# Design review: a nanobody against an Enterobacterales DsrE family protein

Target, the DsrE family protein: MKVVFHVSESTHCIPAFNSATNLLKARNGKYTDIHIVFTGSAISTLIADSDESPNWETLQQANVILLACENAMRANSITLDRLLMGVSSVTAGILALVEHQQEGYFYIKP

Starting nanobody: EVQLVESGGGLVQPGGSLTLSCAASGFTVSDYDTAWYRQAPGKKRELVAGISTAGRPMYMDSVKGRFTISRDNAKNSVYLQMNSLRAEDTAVYYCATNTKRRGPHGTLEEYFDLWGQGTLVTVSS

Backbone model:
């Protein structure tokens, strides 16, 4: 099962964390490939010292892939070195979301 | 040529301490995220600890409070200080770095694209 979450606002980060966690629990060890694409104001929650970073680190330990939109990084003046370890970047979040769906990822916007 | 070389593994008693070193050559180690992984016999390779480009450490719960990751930019090296060692820490330890910030789809292990050959740590009474 392949799922891509789109998180565009910092206020949606807790619902996104809960949804990803619940999906992993419901799958009970079955193959589950979860990616989260961060755009807009949500990009700031990926900063290494953010209040939200422990939740993102918990998901990374469960092999959830976190993807930062470079356009959102520039718009918020966030450089690569400020992000959590293990966060990958994508050139544009909307393109990454379309490409994931072309590759069979189910799109979820919490 | 770019490479990572681990050293400092060996035999140690339970409760003992050991320091692993990861020497980078051909690139500046502080420009990339670095992580320690370990693989016990018959198990999957697992993340142990990491250090970001900014120098922020991250630890898995199983080693938090016992292990300390650090980086020495002058020596172009990353270290893993392992204290209060247990039999369950017995594994081959690998140093890995991400020389690219674009990972493939998949696990965190696939995020790291450069790996050392490993150093064996044995914890036995």
């Amino acid at each position: 099962m392949k799922v891509v979450f789109h998180v565009s606002e910092s206020t949606h980060c807790i619902p996104a964390f809960n949804s990803a966690t619940n999906l992993l629990k419901a799958r009970n060890g079955k193959y589950t490939d979860i990616h989260i694409v961060f755009t807009g104001s949500a990009i700031s929650t990926l900063i290494a010292d953010s209040d939200e970073s422990p939740n993102w680190e918990t998901l990374q330990q469960a092999n959830v892939i976190l993807l930062a939109c470079e356009n959102a990084m520039r718009a918020n003046s966030i450089t690569l070195d400020r992000l959590l370890m293990g966060v990958s970047s994508v050139t544009a979040g909307i393109l990454a979301l379309v490409e994931h769906q072309q590759e069979g990822y189910f799109y979820i916007k919490p | 040529e770019v490479q990572l070389v681990e050293s400092g593994g060996g035999l140690v008693q339970p409760g003992g301490s050991l320091t692993l070193s990861c020497a980078a050559s051909g690139f500046t180690v502080s420009d990339y995220d670095t992580a320690w992984y370990r693989q016990a016999p018959g198990k999957k390779r697992e993340l142990v600890a990491g250090i970001s480009t900014a120098g922020r450490p991250m630890y898995m719960d199983s080693v938090k409070g016992r292990f300390t990751i650090s980086r020495d930019n002058a020596k172009n090296s990353v270290y893993l200080q392992m204290n209060s060692l247990r039999a369950e820490d017995t594994a081959v330890y690998y140093c890995a770095t991400n020389t690219k910030r674009r990972g493939p789809h998949g696990t965190l292990e696939e995020y790291f694209d450069l790996w050392g050959q490993g150093t064996l740590v044995t914890v036995s009474s």

The site centred on the target's M85–G86 loop and the strand following it. Binder D33, M58 and F112 gathered around the methionine, binder Y111 lay against the glycine, and binder R101 paired its backbone with target S89. On the flanks, binder R56 formed a salt bridge with target D49, and binder H105 met target H35, H100 and E103.

Nothing was measured in the laboratory: all structures and outcomes were computed. Residues are numbered sequentially along each chain, not by an antibody scheme.

## 1. G50H

G50H, in CDR2, scored below the starting design. The glycine had only grazed target M85, whereas histidine packed against it. However, binder H105 lost its packing on target H35 and H100, and binder L108 left target Q60, suggesting that the added bulk shifted CDR3.

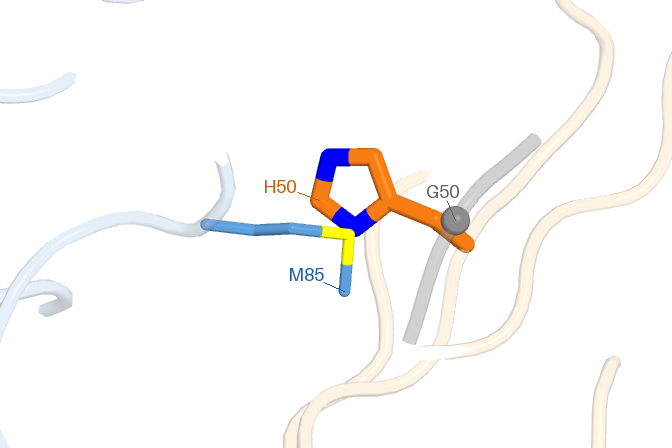
G50H beside target M85, with the old side chain in gray, the new one in orange and the target's residues in blue. Here and below, any dashes link polar atoms that lie close in one sampled model; the description keeps to bonds found in a majority of the models.

## 2. T53N and R56E

The CDR2 pair T53N and R56E was predicted to be damaging, and gave no reliable pose. Binder T53 had only brushed target D81, while R56 had engaged target A48 and D49. Turning a salt bridge into two facing acids was a likely cause, though neither substitution was tested alone.

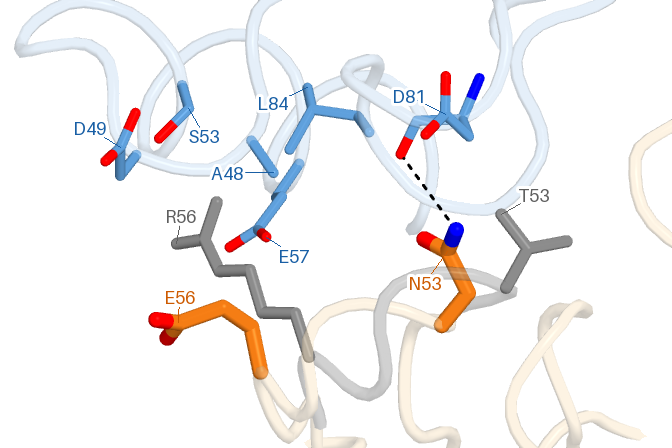
T53N and R56E with target A48, D49, E57 and D81.

## 3. N98F and H105D

Combining N98F and H105D in CDR3 scored far below the start. Binder N98 had no stable contact, but H105 had hydrogen-bonded to target H35 and E103. Aspartate might be repelled by that glutamate, although the variant could not be placed confidently and the phenylalanine may have contributed.

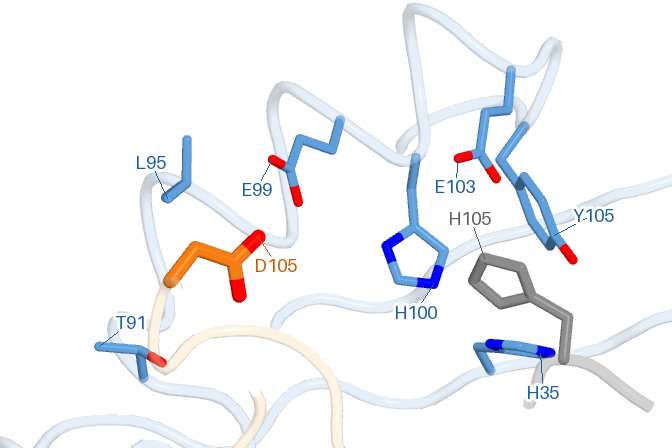
H105D overlaid on the earlier pose, near target H35, H100 and E103.

## 4. T107M

T107M, also in CDR3, was predicted to be severely damaging. The threonine had made only glancing contact with target N63 and I65, yet its replacement left the pose uncertain. Those contacts did not explain so large an effect.

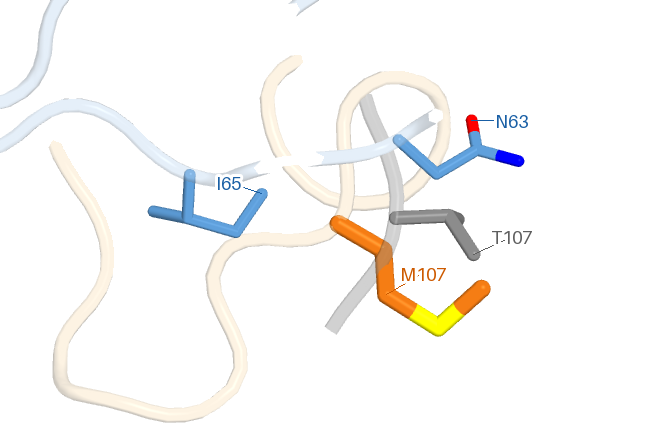
T107M overlaid on the earlier pose, beside target N63 and I65.

## 5. F112P

With F112P in CDR3, the design scored far below the start and had no dependable pose. The phenylalanine had packed against target M85. Proline removes that aromatic surface and constrains the backbone, and either change could have mattered.

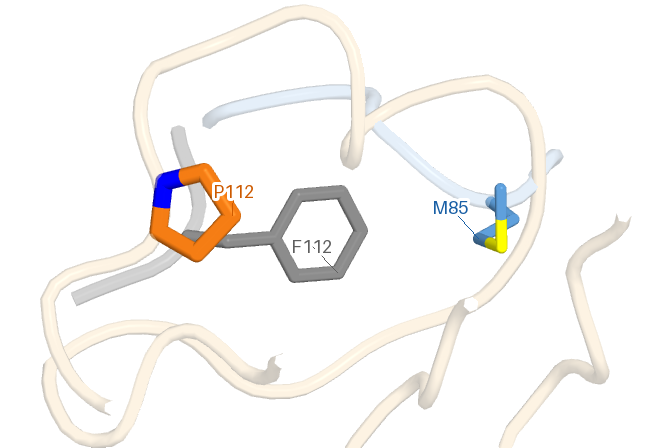
F112P superimposed on the earlier pose, next to target M85.

## 6. G50L and F112L

Together, G50L in CDR2 and F112L in CDR3 were predicted to be highly damaging. Both positions had bordered target M85, and no convincing pose emerged. Since leucine is hydrophobic, the result suggested that shape mattered around this methionine as well as nonpolar character.

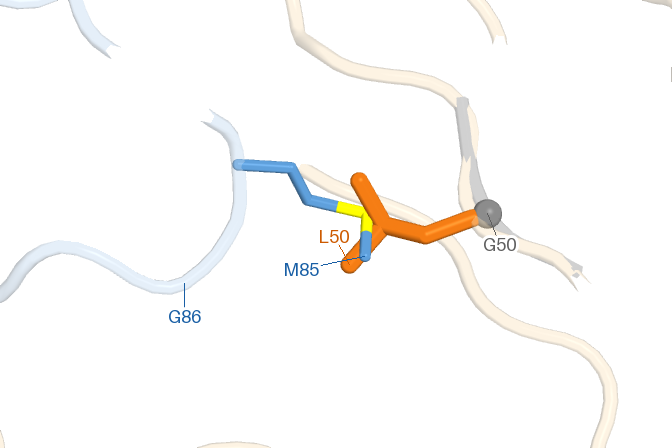
G50L superimposed on the earlier pose, with target M85 and G86.

## 7. G106W

G106W, in CDR3, scored far above the start and became the current lead. Glycine had scarcely reached target H35 and I65. Tryptophan packed against target H35 and H100, taking over from binder H105, and its backbone hydrogen-bonded to target H35.

Elsewhere, binder S52 gained packing on target M85, and binder M58 and Y59 engaged target Q61, although binder L108 left target Q60. The benefit may therefore have come from both the broad ring and a resettled interface.

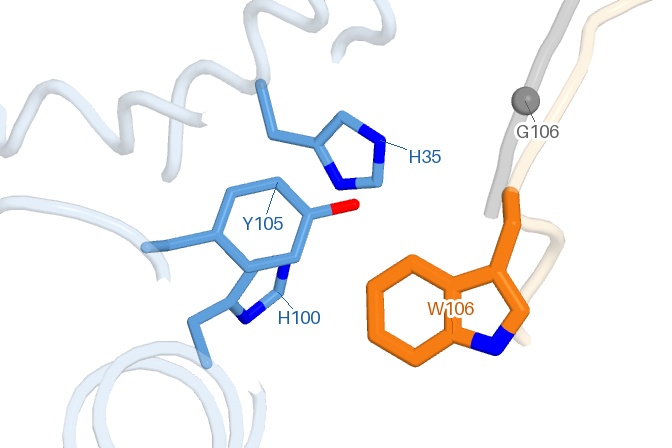
G106W with target H35, H100 and Y105.

## 8. D33M and P104H

D33M in CDR1 with P104H in CDR3 scored far below the current lead, without a trustworthy pose. Binder D33 had packed on target M85 and hydrogen-bonded to the backbone of target G86, a bond methionine is poorly suited to make. Binder P104 had only skimmed target S88–V90, but may have shaped its own loop.

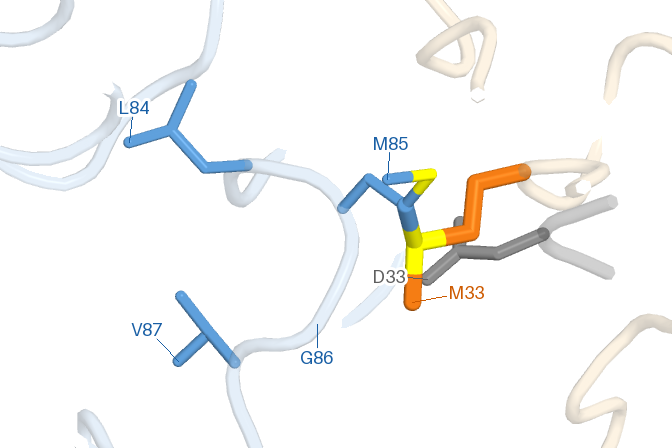
D33M beside target L84, M85, G86 and V87.

## 9. H105Y and W106D

The neighbouring CDR3 substitutions H105Y and W106D were predicted to be strongly damaging. Binder H105 had by now been hydrogen-bonding to target G86 and S88. Tyrosine gave up those bonds to pack on target H35 and H100, while aspartate kept none of the tryptophan's contacts and merely grazed target I65. Binder T53 and Y59 also lost contacts with target D81 and Q61, so the disturbance seemed to spread beyond CDR3.

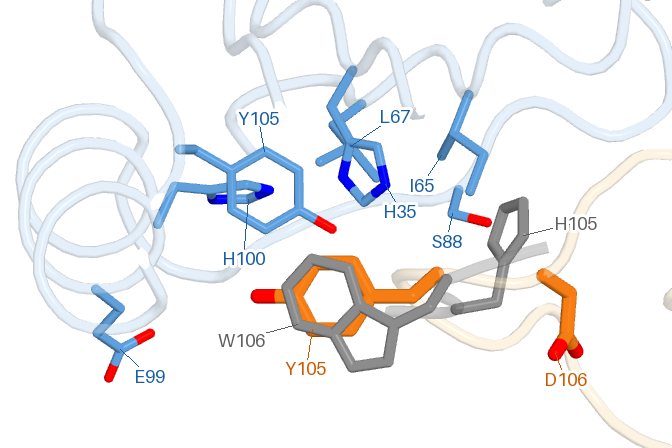
H105Y and W106D with target H35, I65, S88 and H100.

## 10. I51R and W106Y

I51R in CDR2 with W106Y in CDR3 scored below the current lead. Binder position 51 stayed at the fringe of target M85. Tyrosine retained packing on target H35 but lost the backbone hydrogen bond and the contact with target H100. New hydrogen bonds from CDR2 apparently did not compensate, though either substitution could have caused the decline.

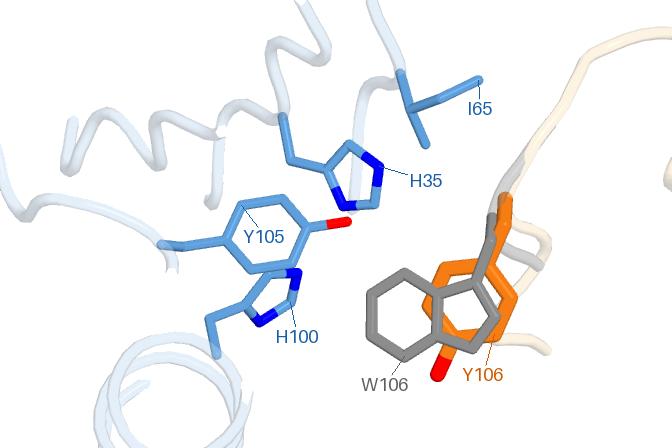
W106Y with target H35, I65, H100 and Y105.

## 11. Y32R and T107S

Y32R in CDR1 and T107S in CDR3 were predicted to be advantageous, and both were carried forward. Binder position 32 had no stable contact before or after, and serine, like threonine, only brushed target I65. Binder R101 regained its backbone pairing with target S89, hinting at an indirect effect on loop conformation.

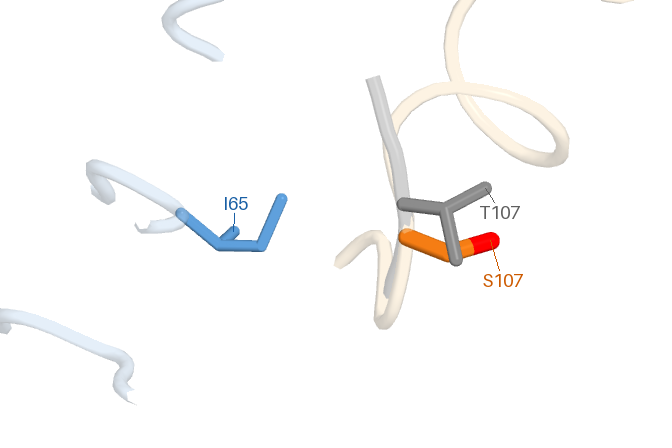
T107S beside target I65.

## 12. H105S and W106R

In CDR3, H105S with W106R was predicted to be tolerated, scoring about level with the current lead, and was not adopted. The histidine's bonds to target G86 and S88 disappeared, as did the tryptophan's packing on target H35, H100 and Y105. Binder G103 gained a backbone hydrogen bond to target S88, but the contacts did not fully explain why the losses cost so little.

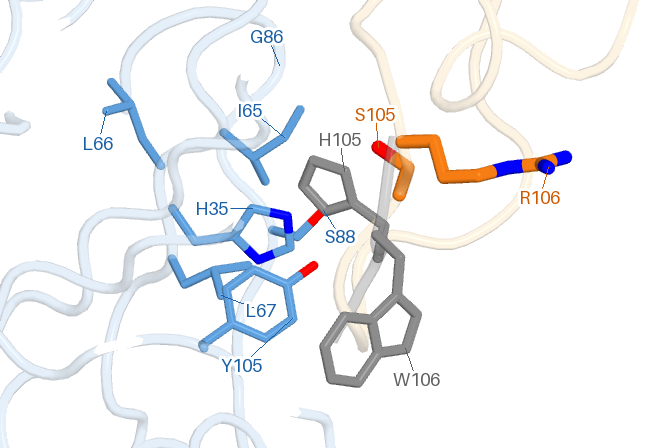
H105S and W106R with target H35, I65, G86 and S88.

## 13. S52F and T53S

This step paired S52F with T53S in CDR2 and scored far below the current lead. Binder S52 had rested against target M85, and T53 against target D81. The new pose was unresolved, but phenylalanine may have overcrowded the space around the methionine.

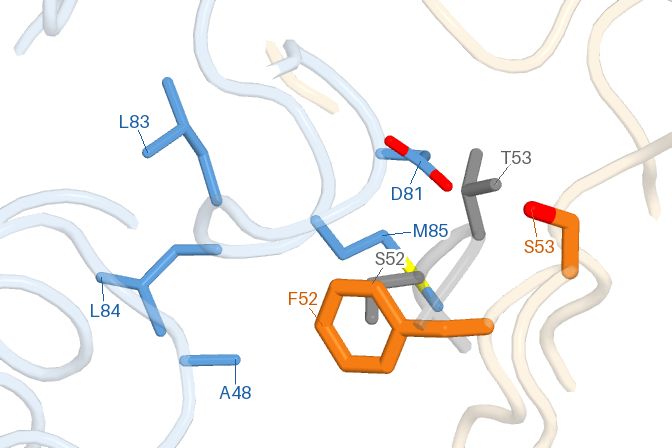
S52F and T53S with target A48, D81, L84 and M85.

## 14. P104I and W106H

The CDR3 pair P104I and W106H scored above the current lead and replaced it. Proline had packed on target L67 and V90, whereas isoleucine reached target L67 and H100. Histidine left the tryptophan's patch and formed a backbone hydrogen bond to target N63, while binder G103 bonded to target S88. The branched isoleucine may have made a large ring unnecessary by covering target H100 itself, but the two effects were not separated.

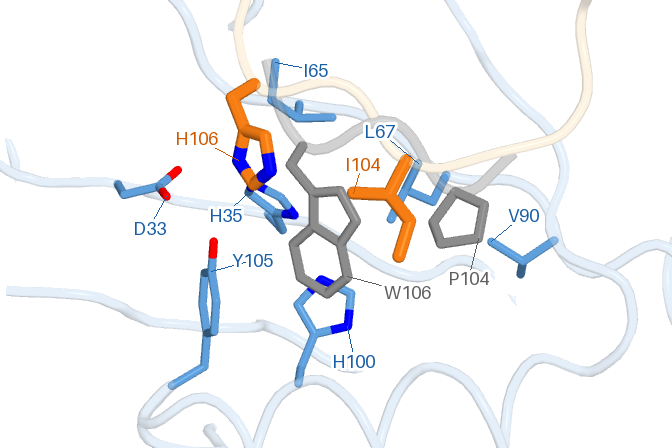
P104I and W106H with target H35, L67, V90 and H100.

## 15. G50E and R101K

G50E in CDR2 with R101K in CDR3 was predicted to be very damaging, leaving no credible pose. Binder R101 had hydrogen-bonded to the backbones of target L80, L84 and V87. Lysine keeps the charge but lacks the forked guanidinium group suited to that network. Glutamate, meanwhile, would bring bulk and charge beside nonpolar target M85.

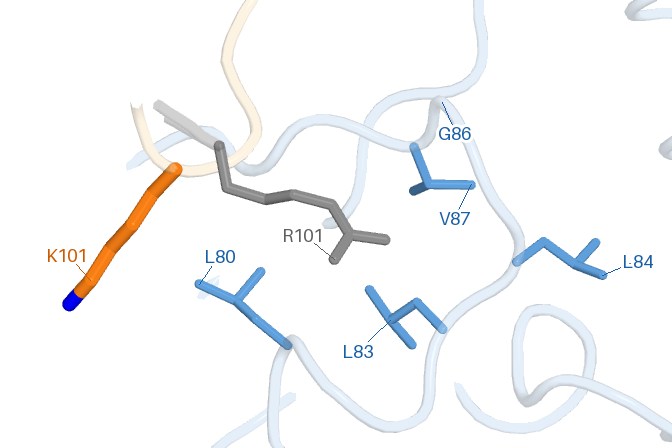
R101K laid over the earlier pose, with target L80, L84 and V87.

## 16. D33A and Y111G

Trimming two side chains, with D33A in CDR1 and Y111G in CDR3, scored far below the current lead. Binder D33 had contacted target M85 and G86, and Y111 had covered that glycine. The pose became uncertain, plausibly because both substitutions withdrew support from the same target loop.

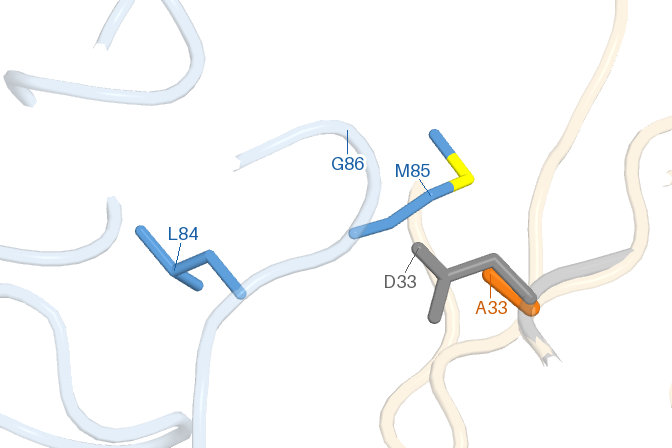
D33A laid over the earlier pose, with target L84, M85 and G86.

## The resulting design and the target's preferences

The best design overall: EVQLVESGGGLVQPGGSLTLSCAASGFTVSDRDTAWYRQAPGKKRELVAGISTAGRPMYMDSVKGRFTISRDNAKNSVYLQMNSLRAEDTAVYYCATNTKRRGIHHSLEEYFDLWGQGTLVTVSS

It carried Y32R, P104I, G106H and T107S relative to the start, scored far above it, and had a confidently predicted interface.

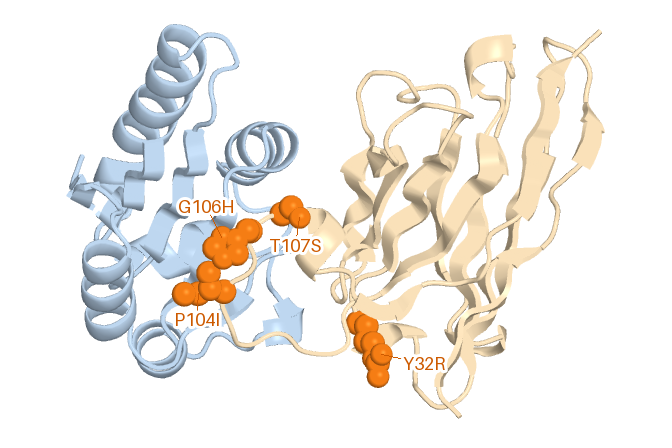
The whole complex, with the target in pale blue, the binder in pale orange and side chains that differ from the start as orange spheres.

The predictions favored a close-fitting enclosure for target M85 and G86: hydrogen-bonding aspartate at binder position 33, methionine at 58, aromatics at 111 and 112, and small residues at 50 and 52. They also favored keeping binder R101 against the target backbone and binder R56 beside acidic target D49 and E57. Much of this evidence came from paired substitutions, and binder M58 was never varied.

The room for improvement lay mainly at binder positions 104–107. Nonpolar cover for target H100, from tryptophan at 106 or isoleucine at 104, accompanied predicted gains, although one variant scored level without it. The predictions argued against methionine at binder position 107, pairs introducing acids at 56, 105 or 106, and changes that crowded or stripped the enclosure around target M85.